# A nanobody against glutathione S-transferase alpha-4, swap by swap

Our target is the C-terminal domain of rat glutathione S-transferase alpha-4, a detoxification enzyme. The site is mostly helical, with an adjoining loop, and mixes hydrophobic side chains with charged and polar ones.

Here is the target: DLKERVRIDMYADGTQDLMMMIIGAPFKAPQEKEESLALAVKRAKNRYFPVFEKILKDHGEAFLVGNQLSWADIQLLEAILMVEEVSAPVLSDFPLLQAFKTRISNIPTIKKFLQPGSQRKPPP

And here is our starting nanobody: QVQLVESGGGMVQPGGSLRLSCAASGFTGIIRYMSWVRRAPGKGPEWVSVIFPLLGGPSYADSVEGRFTISRDNAKNTLYLQMNSLKPEDTALYYCARYYFLGGNLEVYWGQGTQVTVSS

Structure prediction before any mutation:
Amino acid sequence: DLKERVRIDMYADGTQDLMMMIIGAPFKAPQEKEESLALAVKRAKNRYFPVFEKILKDHGEAFLVGNQLSWADIQLLEAILMVEEVSAPVLSDFPLLQAFKTRISNIPTIKKFLQPGSQRKPPP
Amino acid sequence: QVQLVESGGGMVQPGGSLRLSCAASGFTGIIRYMSWVRRAPGKGPEWVSVIFPLLGGPSYADSVEGRFTISRDNAKNTLYLQMNSLKPEDTALYYCARYYFLGGNLEVYWGQGTQVTVSS
Repeated sequence: DLKERVRIDMYADGTQDLMMMIIGAPFKAPQEKEESLALAVKRAKNRYFPVFEKILKDHGEAFLVGNQLSWADIQLLEAILMVEEVSAPVLSDFPLLQAFKTRISNIPTIKKFLQPGSQRKPPP
Repeated sequence: QVQLVESGGGMVQPGGSLRLSCAASGFTGIIRYMSWVRRAPGKGPEWVSVIFPLLGGPSYADSVEGRFTISRDNAKNTLYLQMNSLKPEDTALYYCARYYFLGGNLEVYWGQGTQVTVSS
């Protein structure tokens, strides 16, 4: 219903704050950098991902909102991918989010933006 | 290794405009995590703006929101910053930054920067 769609959109928009916490971390003092990265992972695991896991479980559909791809799916995917770069096992307790990640990543228009190009430092 | 070359800086009067470019080379895929960072005289680096490649809307530091517009060309791994309504406090060396993730750690690499000077 409309209230749940607005709630989903608000949570998805909130995941941009996680990404900004990660992107901003290198410009902090070294202790604060490590704390910021750890906090971003903790918030993902404790606040955002459980909510989305339950939405996917209760909704039973391929997408967060309705039966079509929406910006909420794309925003969540982008947040998942960045948080995984910080903590590879972050989705270990969230099997529906794992399936979601794979499903959305393979949509052709999105897949082209995810083509190879390591986000990790290239080998020498 | 990826090389980042910033350009488009210069001297401009308050209220003026400049468009910065950052060309990335030595990388064949899409670099997903790039941002603009600036360093004003006597200060440490300050994050300015970021844009994410999928759909995440651009984000800006409060001091530049409404005046600066970030964009990117994913096919060329080129990042842009359109700077309007420039103020003397925008005077800084501007870098584009690329983020590297190394086993959960985050490193930042940037080029030599391009100087922006705003003065009457």

All the structures and binding outcomes I describe are computed; none is measured. Numbering runs sequentially along each chain, without an antibody scheme. Each trial makes its swaps on the best design so far, which I call the reference.

## CDR3 and CDR2 at the target surface

We begin with Y100W/F101N, and as a result predicted affinity decreases. Binder F101 lies against target I22, E85 and V86 and shares a backbone hydrogen bond with target Q119. Asparagine engages only E85, while tryptophan at 100 loses target R120. Lost hydrophobic contact is a plausible cost, though we cannot separate the swaps. The start remains our reference.

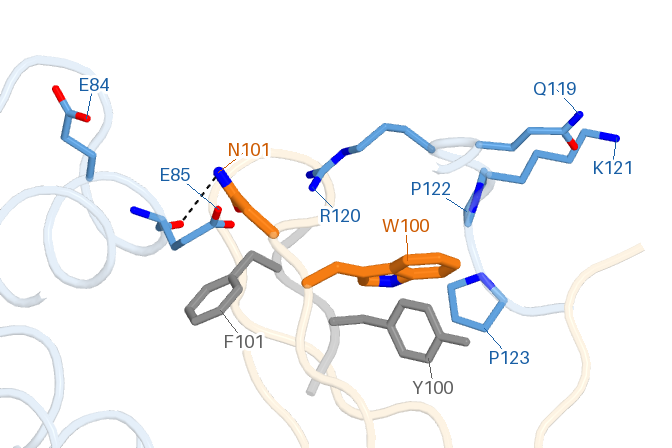
Y100W/F101N near target E85, Q119 and R120, with old side chains gray, new ones orange and target residues blue. Only one of the repeated predictions is pictured each time, with dashes for its possible hydrogen bonds; the text follows the consensus of the predictions, so the two can differ.

It seems from the prediction that the P53L/G57R variant binds more strongly than the reference. Leucine rests against target F113, which proline only grazes. Glycine's backbone bond to target Q16 gives way to arginine's salt bridge with target D13 and hydrogen bond to target Q75. Elsewhere, binder R32 gains a salt bridge with target E78. Either swap could be responsible, and we carry both forward.

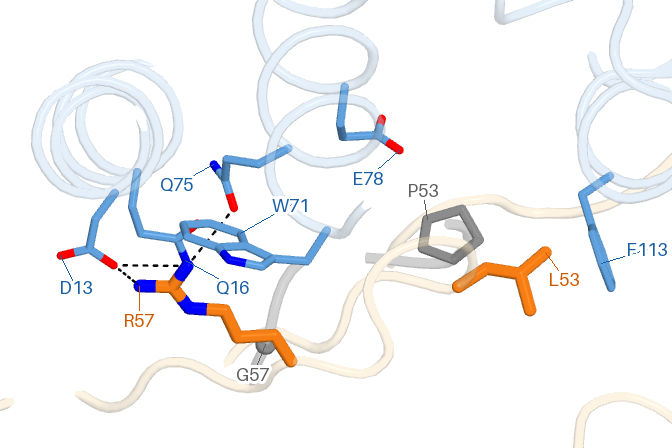
P53L/G57R with target D13, Q16, Q75, E78 and F113.

Carrying V50M/L54F/Y99F, the binder is greatly impaired in modelled binding. Methionine loses target M20, and phenylalanine at 54 trades target I74 for I110. At 99, the ring still meets target I23, P26 and F27, but without the hydroxyl its hydrogen bond to the I23 backbone is gone. Any of these losses may matter, and we keep none of the swaps.

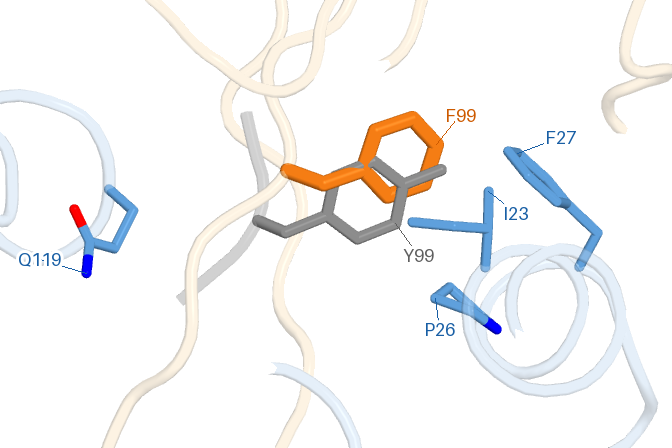
Y99F among target I23, P26, F27 and Q119.

## Around target I23 and P26

We set G29H/Y33G against the reference and find its predicted binding inferior. Position 29 has little contact in either form. Binder Y33, however, leans on target I23 and M82, and glycine has no side chain to offer them. Neighbouring binder R32 also loses its salt bridge to target E78. I suspect the missing ring, but this trial does not isolate it.

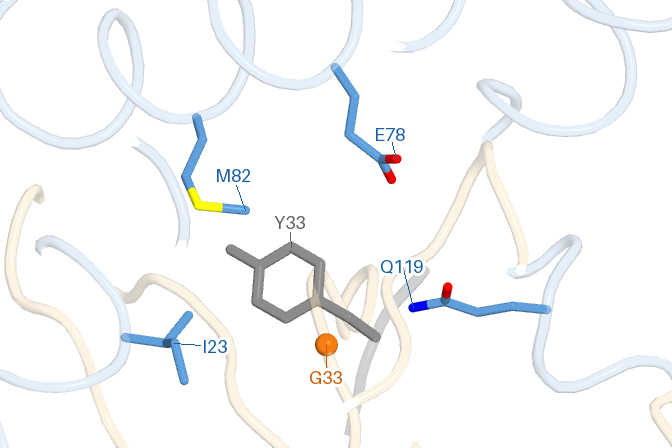
Y33G beside target I23, E78, M82 and Q119.

With S35T/V50F, computed affinity falls. Threonine gives up serine's faint touch on target I23, while phenylalanine meets target M20 and I23 just as valine does. Other losses are indirect: binder F52 leaves target I23, and binder R32 loses target L81 and its bridge to E78. Perhaps the larger ring crowds its neighbours.

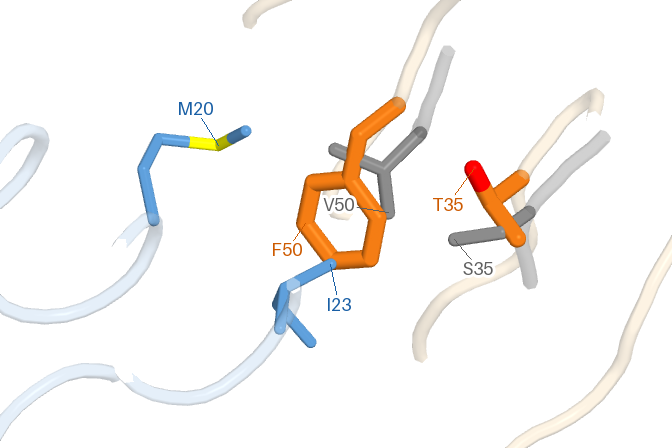
S35T/V50F next to target M20 and I23.

The L53E/R98H/L106W variant appears, in the model, to bind far less strongly than the reference. Glutamate abandons target F113, and histidine loses arginine's hydrogen bond to the backbone of target S118. Tryptophan adds target V86 but drops the backbone bond to target K33, and the pose shifts. An acid at 53 may be ill suited to a spot near target F113 and the acidic E78.

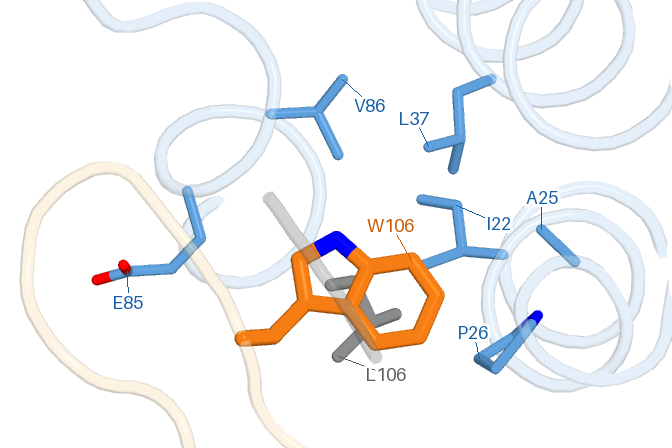
L106W near target I22, P26, L37 and V86, with the old binder laid onto the new pose.

Carrying Y99W/V108M, the binder is predicted to be impaired. Tryptophan preserves tyrosine's contacts, including the hydrogen bond to target I23. Methionine only brushes target P26, where valine sits against both P26 and F27. The binder shifts, and its framework residue W110 loses target F27. The contacts suggest a problem at 108, without clearing the other swap.

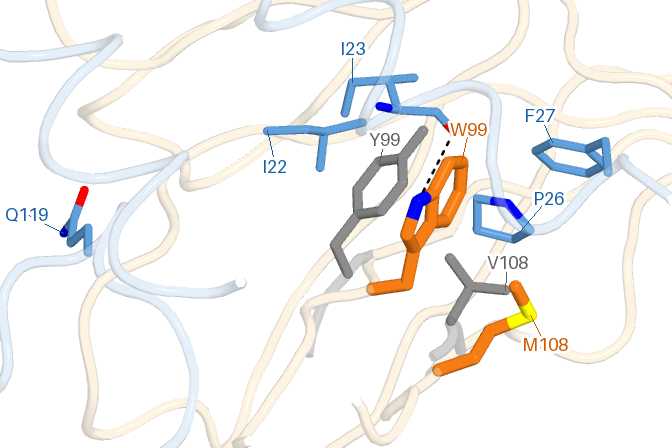
Y99W/V108M with target I23, P26 and F27.

## CDR1 and CDR2 near target E78 and F113

Set against the reference, R32Y/L53D/V108P is far inferior in computed binding. Binder R32 forms salt bridges with target E78 and E85; tyrosine, being uncharged, cannot, and lies by target F113 and Q119 instead. Aspartate loses leucine's contact with target F113, while proline keeps valine's partners. The pose moves. Removing a positive charge and adding a negative one near target glutamates is probably costly.

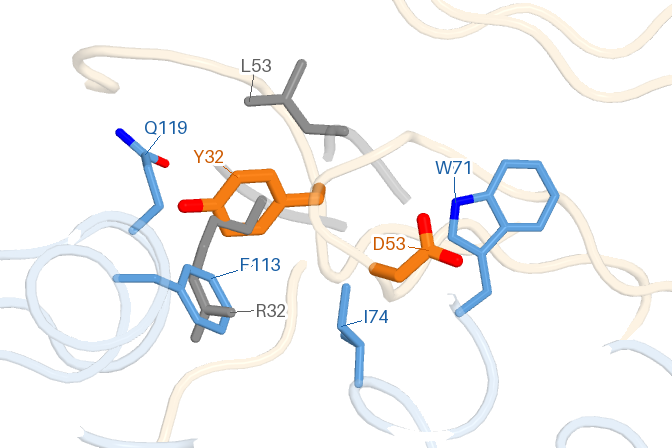
R32Y/L53D near target I74, F113 and Q119, with the old binder laid onto the new pose.

As a result of I30S/V108A, modelled affinity decreases. Serine replaces isoleucine's hydrophobic contact with target F113 by a hydrogen bond to that residue's backbone. Alanine still reaches target F27, but no longer P26. Both side chains shrink, and my reading is that the new bond does not repay the lost nonpolar contact.

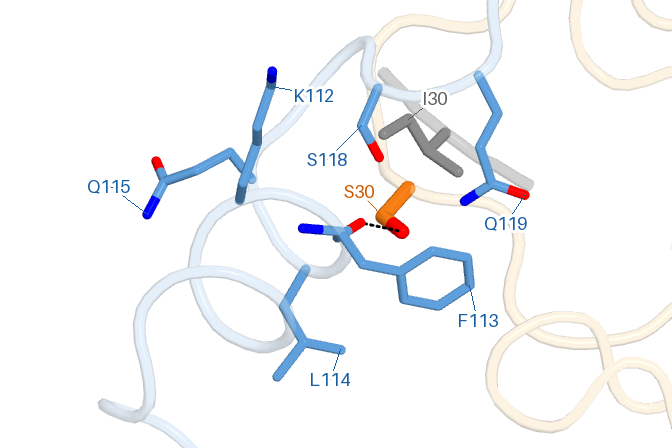
I30S beside target F113, L114 and Q115.

The prediction suggests that G29L/F52V/Y100F binds much less strongly than the reference. Binder F52 spans target M19, I23, E78 and M82, whereas valine reaches only E78. Leucine at 29 finds no lasting partner, and phenylalanine at 100 exchanges target R120 and K121 for P122. Methionines make good partners for aromatic rings, so removing the ring at 52 is a likely contributor.

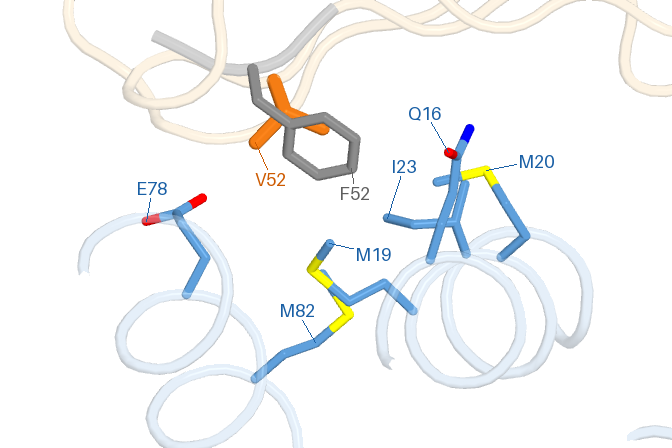
F52V among target M19, I23, E78 and M82.

## CDR3 along the target helices

Carrying F27M/F101V/L106F, the binder is improved in predicted binding. Phenylalanine at 106 keeps leucine's contacts with target I22, P26 and L37 and the backbone bond to target K33, and extends to target E85 and V86. Valine at 101 retains target E85 but gives up V86 and the backbone bond to Q119. Methionine at 27 loses target P122, and binder Y33 gains a hydrogen bond to target E85.

The ring at 106 may take over space vacated at 101, although no single swap can claim the gain. All three enter the new reference.

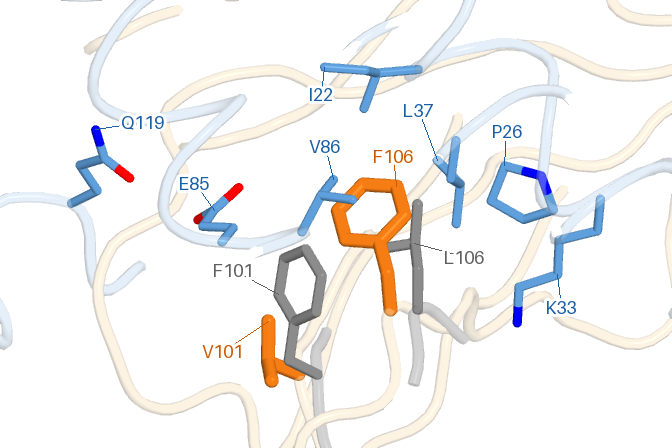
F101V/L106F with target I22, P26, L37, E85 and V86.

We compare Y99I with this reference, and its modelled binding is far inferior. Isoleucine still touches target I23 and P26, but loses target F27 and the hydrogen bond to the I23 backbone. Binder P45 also parts from target F27, and binder Y33 and F106 lose their contacts with target E85. This lone swap shows that position 99 matters, probably because tyrosine combines a broad ring with a hydrogen-bond donor.

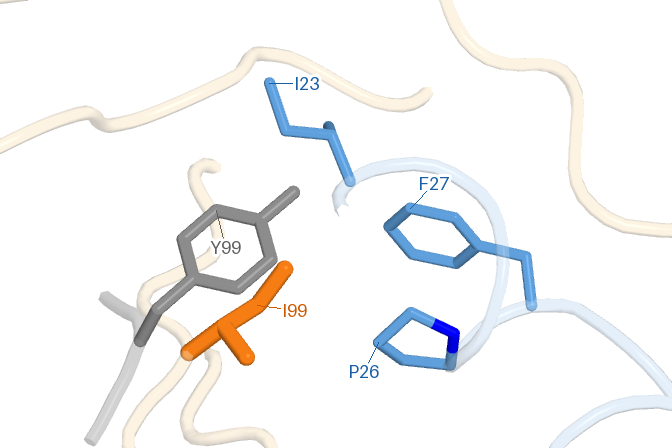
Y99I beside target I23, P26 and F27.

## CDR2 beside target D13

With R57Y, predicted affinity holds. Arginine's salt bridge to target D13 and hydrogen bond to target Q75 disappear, and tyrosine merely skims target Q16. The contacts alone do not explain the tie; perhaps water competes well for these polar groups. So we should hesitate to credit that salt bridge for the earlier P53L/G57R gain. The reference keeps arginine.

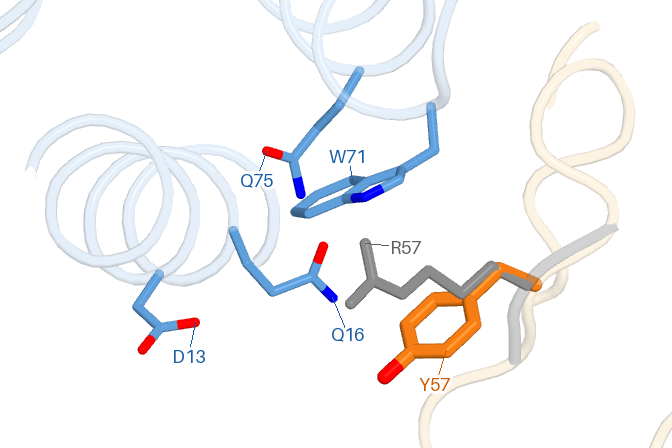
R57Y near target D13, Q16, W71 and Q75.

## Target F27 and the acidic helix

It seems that V108W binds less strongly than the reference in the model. Tryptophan touches target P26 and F27, as valine does. Farther away, however, binder R32 loses its bridge to target E78, and binder Y33 and V101 lose their contacts with target E85. Binder F52 and L54 gain contacts, yet I infer that the added bulk unsettles the overall fit.

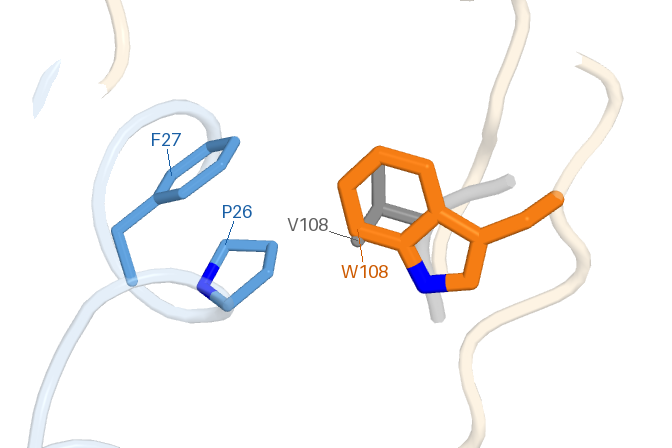
V108W against target P26 and F27.

Bearing R32M/L55T/F106Y, the binder is severely impaired in computed binding. Methionine touches target M82 and E85 but cannot form arginine's salt bridges. Threonine adds hydrogen bonds to target E78. Tyrosine bonds to the backbone of target I22 while losing target E85 and V86, and the pose shifts. The new hydrogen bonds apparently fail to offset the lost charge pairing and ring contacts.

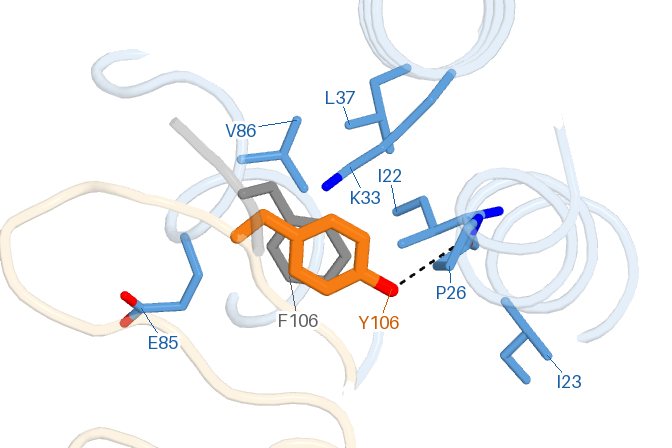
F106Y among target I22, P26, K33, E85 and V86.

Set beside the reference, F106Y/V108F has inferior predicted binding. Tyrosine again bonds to the backbone of target I22, this time leaving target L37 as well as E85 and V86. Phenylalanine at 108 loses target F27, the binder moves, and its E107 loses a salt bridge with target K33. The hydroxyl may draw the ring at 106 out of place, but neither trial with Y106 tests it alone.

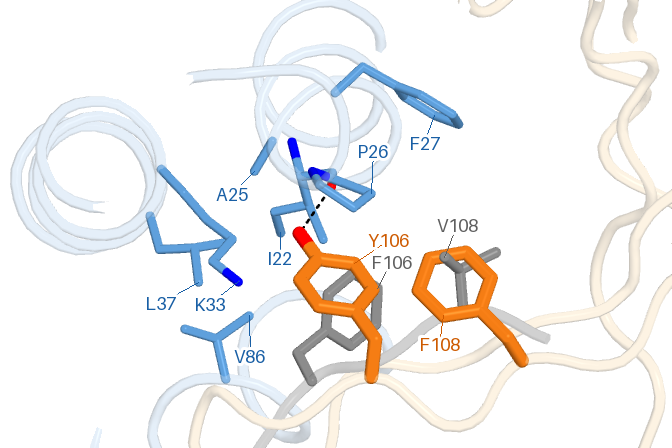
F106Y/V108F with target I22, A25, P26, F27 and K33.

## CDR1 beside the target loop

As a result of M27F, predicted affinity increases. Methionine has no stable partner, and the restored phenylalanine only grazes target R120, so direct contact explains little. Elsewhere, binder L55 gains target W71 and binder R57 bonds to target Q16, while binder F106 loses target E85. The ring may help support the shape of CDR1. We keep it.

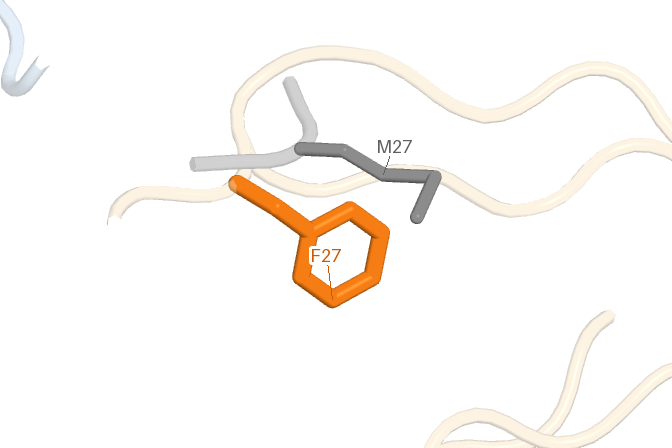
M27F on the binder, with no target residue close enough to be drawn.

## What this target wants

That variant is the best of the series, with predicted binding far better than the start, from which it differs by P53L/G57R/F101V/L106F.

Here is its sequence: QVQLVESGGGMVQPGGSLRLSCAASGFTGIIRYMSWVRRAPGKGPEWVSVIFLLLGRPSYADSVEGRFTISRDNAKNTLYLQMNSLKPEDTALYYCARYYVLGGNFEVYWGQGTQVTVSS

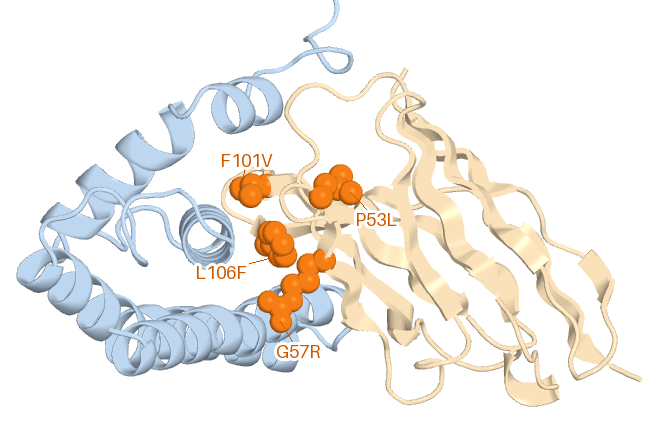
The whole final complex, target pale blue and binder pale orange, with side chains that differ from the start as orange spheres.

The predictions favor aromatic cover over the target's hydrophobic helical surface. Binder Y33 and F52 meet target I23 and M82, while binder F106, paired with a small V101, reaches target I22, P26, L37 and V86. The clearest evidence is for tyrosine at binder 99, which covers target P26 and F27 and bonds to the I23 backbone. Binder V108 and framework residues V37, P45, W47 and W110 also gather around target F27.

They also favor arginine at binder 32, facing target E78 and E85, and aliphatic side chains at binder 30, 53, 54 and 55, near target I74, F113 and L114. Binder 27 does better with phenylalanine than methionine despite scant contact, and binder 57 accepts arginine or tyrosine.

They argue against isoleucine at binder 99 and tryptophan at 108, each tested alone. Less certainly, because these swaps come in combinations, they disfavor an acid at binder 53, a neutral residue at 32, extra bulk at 50, tyrosine or tryptophan at 106, and removing the rings at 33 or 52. On this surface, the predictions give us little reason to trade an existing hydrophobic contact for a new hydrogen bond.